User: The target is a DUF2267 domain-containing protein from Actinomycetes: MKYNEFIEAVAGRVGGSQDEAAVLAVAVLATLAERLTADEAHDLSSELPKALQGPLRGRRSRPAEAFGVDEFVRRVAERAGVGPDRARVGTRAVFATLHEAVSGGEFRDVVAQLPPEFADLIETVPRHTRAPG
The starting design is an 86-residue minibinder: SLEEEIRRLEAEIDRLERRHEAVFKMYALQLRRIVAMYKDSGNEEEAEARLRELREEAAEAFSKVDEKYDEAEAKLEEAERKLAAQ

In silico complex, binder last:
């Protein structure tokens, strides 16, 4: 998946501009880099467009942090400058877009490092509809 | 020594990570400012021009950081391979 396609998919899922989607994508990936082992963050980055690899880069010796879903969403909100509800919507949208963008094996490896409380964030993102209003 | 070179390159990668975060925070802040100005003025043409400029500036800054990452990572991988072969 190319960069513009990734950002368009995130924007379509969050119901926002491409600029907001780009901010949310980087915020989620940077937070994911802190939660994953450095090796998994590097492996994930190798399957993404060049412009999305930066947030996942860093020292291979960097220890993974062991925080849960609430702290994940808080960090995304802080990085993106949005409220927690918007950060949660953005996080779900980016995970759904990652599922499309990377190999099934790579996505499974990422999910395997996340505790079970992340299940709601990694589920299929509901499509935006006008109804029920 | 290879160990000293590896430590230097790891420190450089840490600095580049902080630089990437700083570039991103500036981009996110400027985006919010442009959106707020648009809501106040309603001038869609001006807002779009400012967003285009912001995207170009951010892309340039990220690209510079990414180039330095590529150089540092390549050197680090080479140094690590040499150390493992000793």
């Amino acid at each position: 998946m190319k960069y513009n396609e990734f950002i368009e998919a995130v924007a379509g899922r969050v119901g926002g501009s491409q600029d907001e989607a780009a901010v949310l994508a980087v915020a989620v990936l940077a937070t994911l880099a802190e939660r994953l082992t450095a090796d998994e963050a590097h492996d994930l980055s190798s399957e993404l467009p060049k412009a999305l690899q930066g947030p996942l880069r860093g020292r291979r010796s960097r220890p993974a942090e062991a925080f849960g879903v609430d702290e994940f969403v808080r960090r995304v909100a802080e990085r993106a400058g949005v409220g927690p509800d918007r950060a949660r919507v953005g996080t779900r949208a980016v995970f759904a877009t990652l599922h499309e963008a990377v190999s099934g094996g790579e996505f499974r490896d990422v999910v395997a490092q996340l505790p079970p409380e992340f299940a709601d964030l990694i589920e299929t993102v509901p499509r935006h509809t006008r109804a029920p209003g | 020594s290879l160990e000293e070179e590896i430590r230097r390159l790891e420190a450089e990668i840490d600095r580049l990570e902080r630089r990437h975060e700083a570039v991103f925070k500036m981009y996110a802040l400027q985006l919010r400012r442009i959106v707020a100005m648009y809501k106040d003025s309603g001038n869609e043409e001006e807002a779009e021009a400012r967003l285009r400029e912001l995207r170009e500036e951010a892309a340039e800054a990220f690209s510079k950081v990414d180039e330095k990452y590529d150089e540092a990572e390549a050197k680090l991988e080479e140094a690590e391979r040499k150390l493992a072969a000793q």
Where do they meet?

Expert: The binder's first helix lies across target V23, V26 and A27 and reaches the R57–R59 loop. Its second helix pairs charges with target D19, K50 and R57. All structures and outcomes here are computed, with nothing measured in a lab.

User: Are binder substitutions E to R at position 10, F to L at 24 and Y to P at 69 expected to increase affinity?

Expert: No; a large decrease is expected, with no reliable pose. Binder F24 originally covers target V23, V26, A27 and R79. Leucine offers less surface, proline may disrupt the second helix, and R10 could repel target R59.

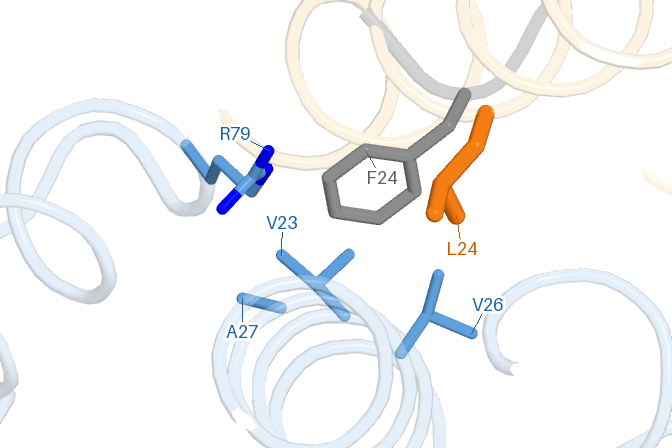
F to L at 24 (old gray, new orange), overlaid on the earlier pose, with target V23, V26, A27 and R79 in blue. Throughout, dashed lines are the polar contacts of just the one model drawn; a bond that most other predictions lack is treated as absent in the text.

User: Is predicted binding better after E to K at 10, E to L at 21 and D to E at 70, or not?

Expert: Not. It's far worse, and the placement is uncertain. Leucine cannot keep binder E21's salt bridge to target R79, and lysine brings positive charge toward target R59. Either could contribute.

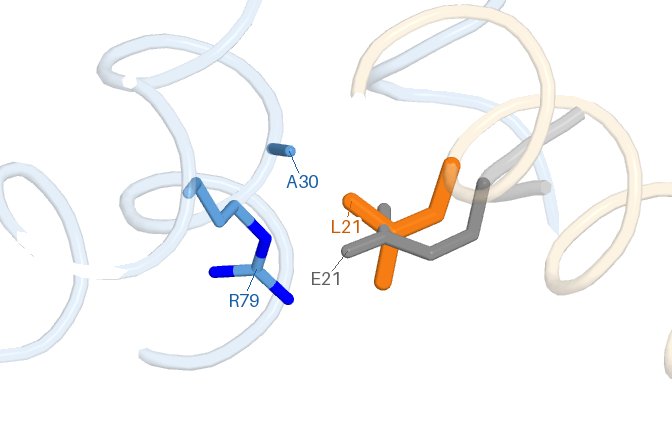
E to L at 21, overlaid on the earlier pose, near target A30 and R79.

User: Is predicted binding preserved, improved or reduced following E to N at 17, D to E at 70 and E to Y at 73?

Expert: Roughly preserved, so the starting design stays. Binder positions 70 and 73 lose their salt bridges, but Y73 rests against target H42 and R60, and binder E80 pairs with that arginine, perhaps compensating.

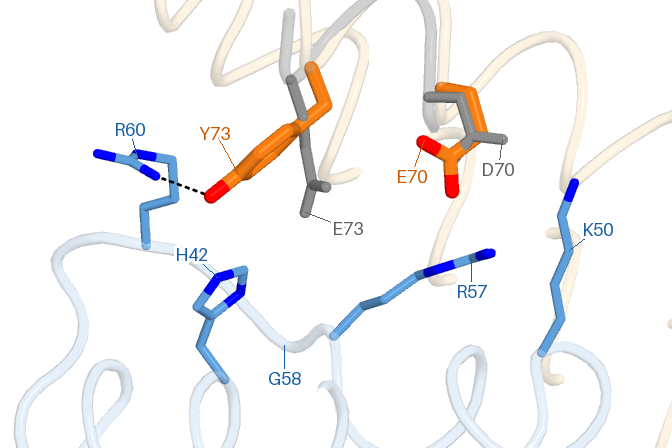
E to Y at 73 and D to E at 70, with target H42, K50, R57 and R60.

User: True or false: E to L at 17, E to A at 21, F to L at 24 and D to G at 70 would boost predicted affinity.

Expert: False; it falls sharply, and no dependable complex forms. The binder sheds its aromatic ring at 24 and the acids that pair with target R79, K50 and R57.

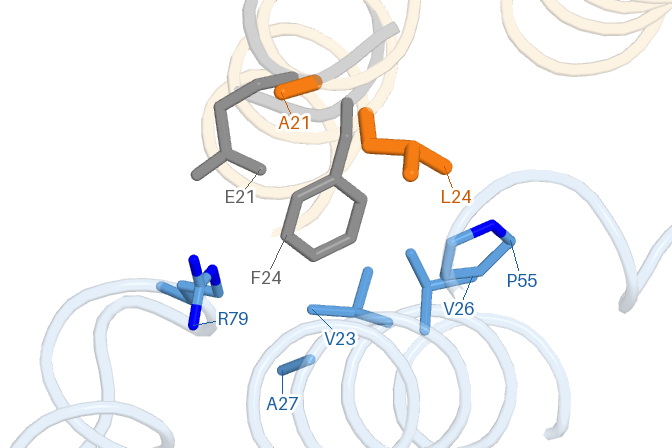
F to L at 24 and E to A at 21, overlaid on the earlier pose, near target V23, V26 and R79.

User: Are D to Q at 14, F to E at 24, R to W at 32 and R to H at 55 expected to increase affinity?

Expert: No; a large decrease is expected, with no settled pose. Binder E24 would put charge on a hydrophobic patch, probably at a cost. The charged partners for target R59 and D19 also go.

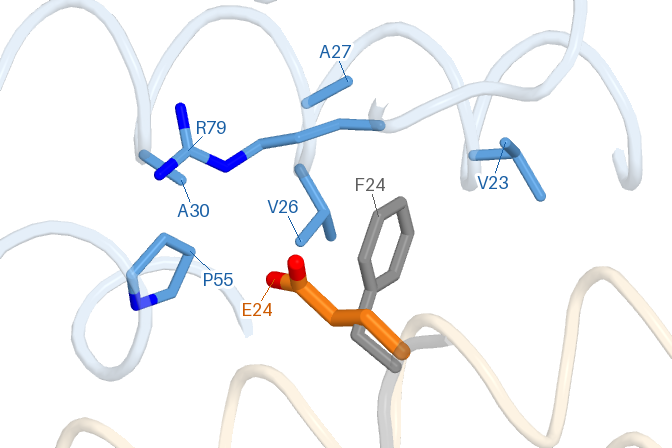
F to E at 24, overlaid on the earlier pose, near target V23, V26 and A27.

User: Is predicted binding better after E to Y at 21, R to N at 55 and E to Q at 73?

Expert: No, it's much worse, and the binder cannot be placed reliably. Neutral side chains replace the partners of target R79, D19 and R57, suggesting these salt bridges matter collectively.

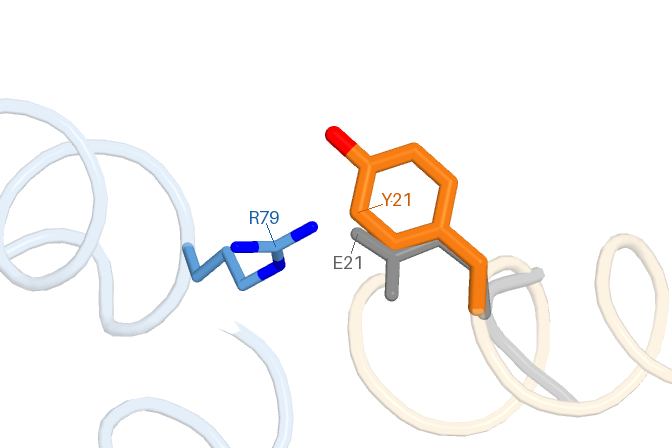
E to Y at 21, overlaid on the earlier pose, beside target R79.

User: Is predicted binding preserved, improved or reduced following D to W at 14, H to F at 20, E to Y at 21 and E to Q at 73?

Expert: Greatly reduced, leaving the pose uncertain. The binder loses acids facing target R59, R79 and R57, which may obscure any effect of changing its H20 against target G54 and P55.

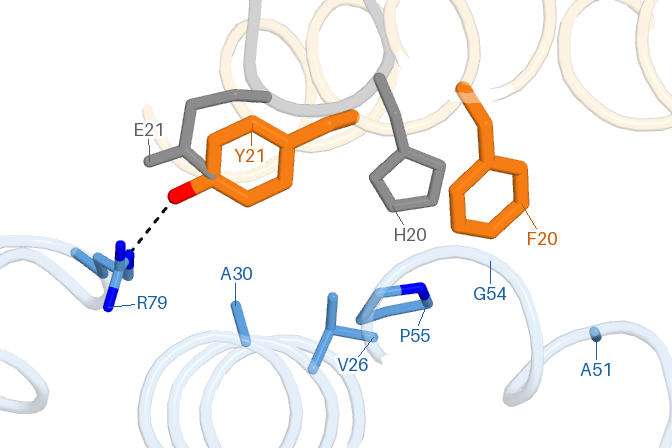
H to F at 20 and E to Y at 21, near target G54, P55 and R79.

User: True or false: L to V at 31 would boost predicted affinity.

Expert: True, it goes up, and this variant becomes the running best. Valine keeps leucine's contacts with target D19 and V23 and adds E20. Binder V35 and L51 also reach target E20 and D19, respectively, while binder E10 and I13 leave the loop. The binder seems to settle closer to this target helix.

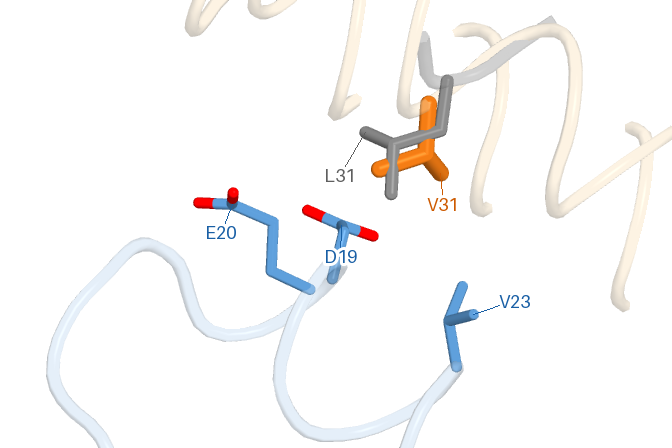
L to V at 31, with target D19, E20 and V23.

User: Are F to L at 24, R to F at 32 and D to Y at 66 expected to increase affinity?

Expert: No; a steep decrease is expected, without a trustworthy pose. Binder position 24 shrinks again, and D66's salt bridge to target R57 is removed. Their effects cannot be separated from that of replacing binder R32 beside target G81.

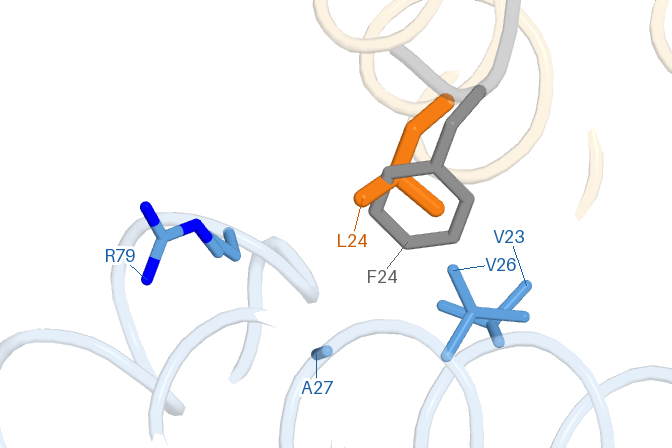
F to L at 24, with target V23, V26, A27 and R79.

User: Is predicted binding better after E to Q at 21, D to M at 66 and Y to N at 69?

Expert: No, far worse, with no clear placement. Beyond the lost acids, asparagine is probably too short to mimic binder Y69, which lies against target R57 and hydrogen-bonds to the G58 backbone.

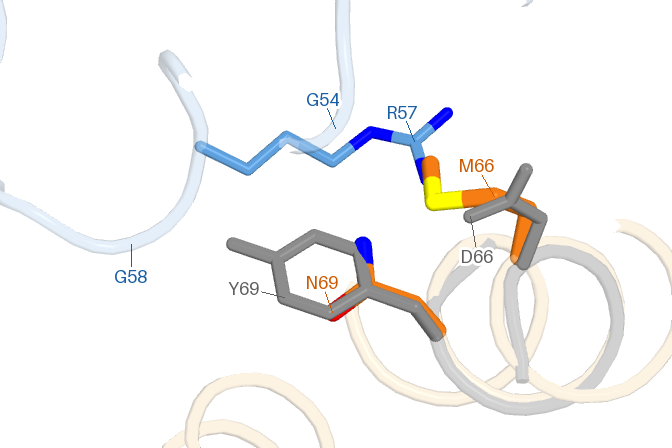
D to M at 66 and Y to N at 69, overlaid on the earlier pose, near target R57 and G58.

User: Is predicted binding preserved, improved or reduced following V to T at 31, R to I at 32 and L to E at 51?

Expert: Sharply reduced, and the pose is unreliable. Binder V31 and L51 both touch target D19 in the running best. Threonine makes that packing more polar, and glutamate could repel the aspartate.

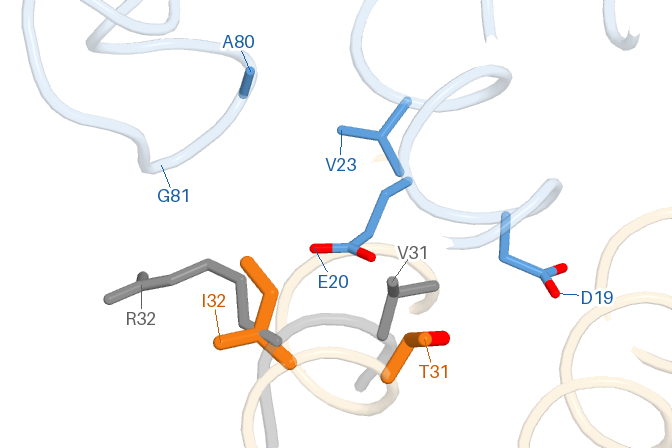
R to I at 32 and V to T at 31, overlaid on the earlier pose, near target D19, V23 and G81.

User: True or false: E to D at 17, V to A at 35 and Y to H at 69 would boost predicted affinity.

Expert: False; it drops substantially. Binder D17 still touches target G58, but H69 lacks tyrosine's hydrogen bond to it. Binder positions 31 and 35 both lose target E20. The smaller side chains plausibly loosen both areas.

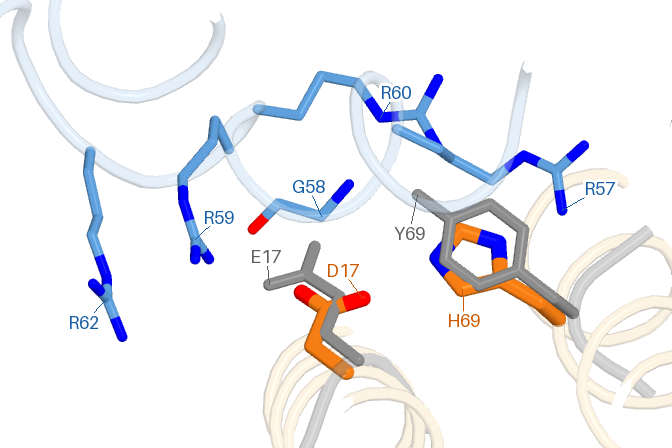
E to D at 17 and Y to H at 69, near target R57, G58 and R59.

User: Is E to F at 17 expected to increase affinity?

Expert: Yes, an increase is expected, making this the running best. Glutamate packs only against target G58, whereas phenylalanine also covers R57, and binder I13 regains G58. A flat ring likely suits the exposed glycine backbone and the arginine's long side chain.

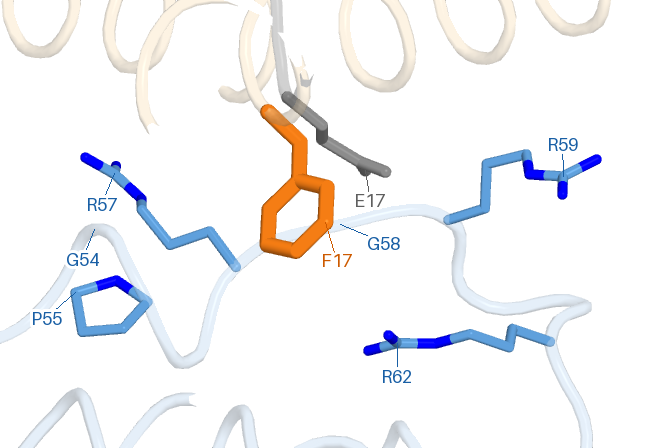
E to F at 17, with target R57, G58, R59 and R62.

User: Is predicted binding better after F to M at 24, R to H at 32 and A to Q at 59?

Expert: No, it's worse. Binder M24 keeps target V26 and R79 but loses V23 and A27, suggesting a flexible chain covers this patch less well than a ring. Binder H32 adds a hydrogen bond to the target A80 backbone, while Q59 only grazes target Y3.

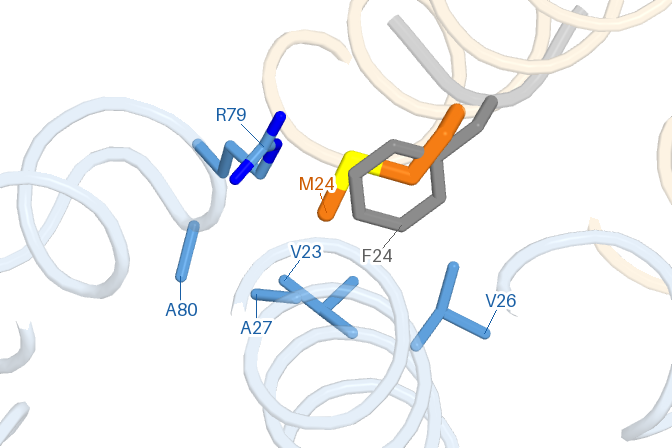
F to M at 24, with target V23, V26, A27 and R79.

User: Is predicted binding preserved, improved or reduced following F to Y at 62?

Expert: Reduced. Neither ring makes steady target contact, so local contacts don't explain it. Farther away, binder D14 loses its salt bridge to target R59.

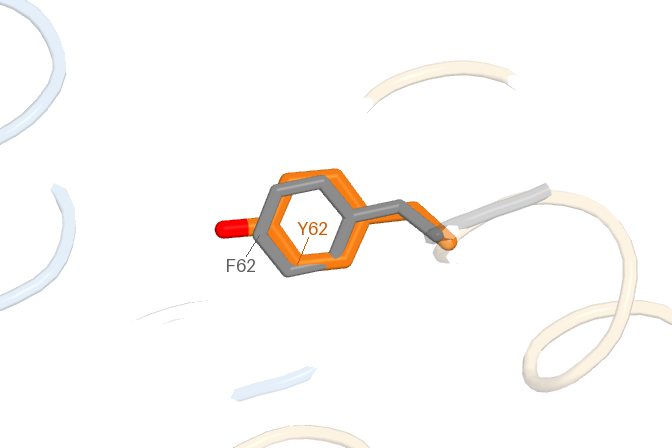
F to Y at 62, with no target residue close enough to draw.

User: True or false: F to Y at 24, V to L at 31, E to D at 73 and E to D at 80 would boost predicted affinity.

Expert: False; it goes down. Binder Y24 keeps its packing and adds backbone hydrogen bonds, but restoring L31 gives up the contacts valine brought, a plausible cost. Binder D73 switches from target R57 to R60, which the shortened D80 releases.

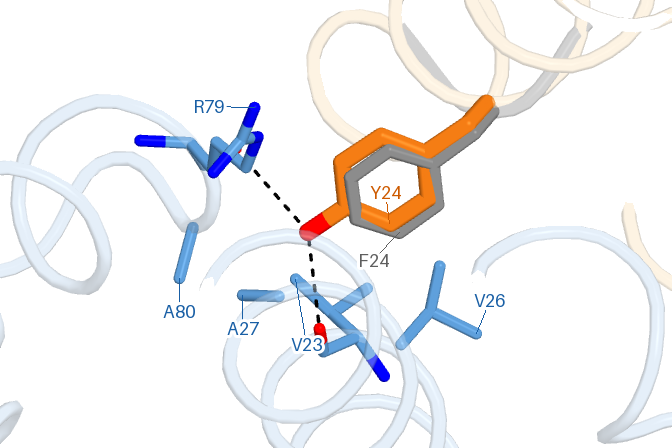
F to Y at 24, with target V23, V26, A27 and R79.

User: Are F to Y at 62, S to E at 63 and D to V at 66 expected to increase affinity?

Expert: Yes, an increase is expected, and all three carry forward. Binder Y62 now packs against target V26 and A51, and E63 against K50 and A51, both from previously unengaged positions. Binder V66 meets target K50 and Q53, where aspartate made only glancing contact. Since Y62 alone is unfavorable, its neighbors may help seat the second helix.

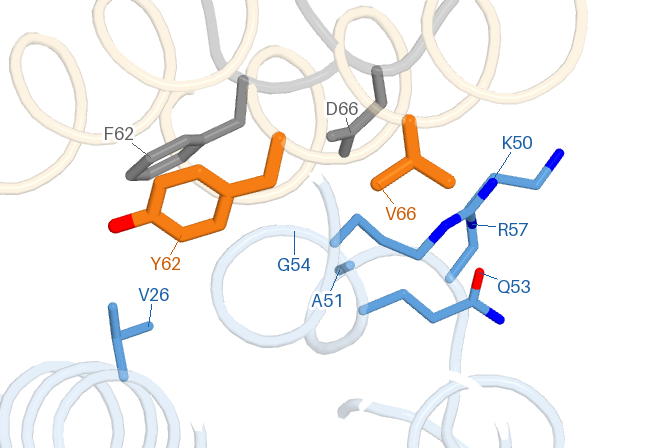
D to V at 66 and F to Y at 62, with target V26, K50, A51 and Q53.

User: Is predicted binding better after A to Q at 59?

Expert: Not better; about unchanged, so alanine stays. Both side chains touch target Y3, and binder Y27 regains a hydrogen bond to target D19. The position appears to tolerate extra length without benefiting.

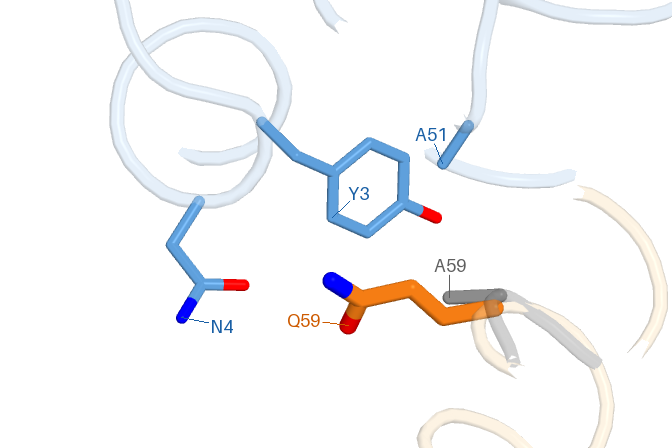
A to Q at 59, with target Y3, N4 and A51.

User: Is predicted binding preserved, improved or reduced following A to V at 28, V to Y at 31, R to H at 32 and E to D at 67?

Expert: Improved, giving a new running best. Binder V31 touches only target D19 by this stage, while Y31 spans D19, E20 and V23. Binder V28 shifts from target V23 to A80, and H32 hydrogen-bonds to the A80 and G81 backbone where arginine had lost contact. Binder D67 keeps the salt bridge to target K50. Broader coverage may explain the gain, though no substitution is isolated.

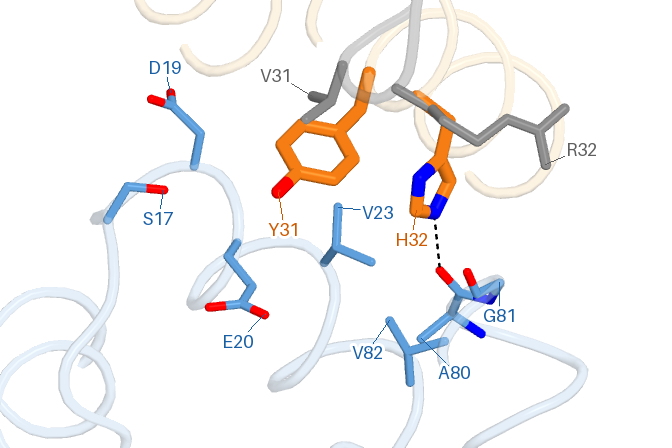
V to Y at 31 and R to H at 32, with target D19, E20, V23, A80 and G81.

User: Which design is best overall?

Expert: That last variant, predicted to bind far better than the start: SLEEEIRRLEAEIDRLFRRHEAVFKMYVLQYHRIVAMYKDSGNEEEAEARLRELREEAAEAYEKVVDKYDEAEAKLEEAERKLAAQ

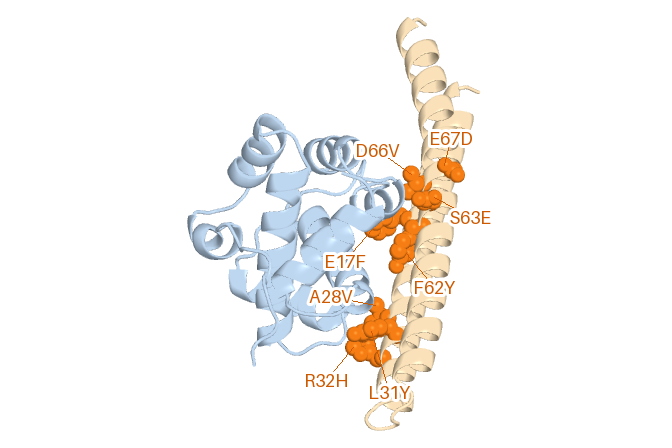
The final complex, target pale blue and binder pale orange, with side chains that differ from the start as orange spheres.

User: What does this target want from a binder?

Expert: The predictions favor an aromatic core, with binder F24 over target V23, V26 and A27, flanked by binder Y27 and Y62. They favor phenylalanine at 17 and tyrosine at 69 along the target's arginine-rich loop. At 31, valine beats leucine and tyrosine works in combination, so fit appears to matter more than size. Binder H32 supplies backbone hydrogen bonds, and V66 packs against target K50 and Q53.

Around that core, they favor complementary charges: binder R55 for target D19, and acids at 14, 67, 70, 73 and 80 for target K50 and the loop arginines.

They disfavor nonaromatic residues at 24, losing Y69, an acid at 51 and removing several salt bridges at once. Every variant replacing binder E21 also fares poorly, though it isn't among the final contacts. These warnings all come from combined substitutions, so individual blame remains uncertain.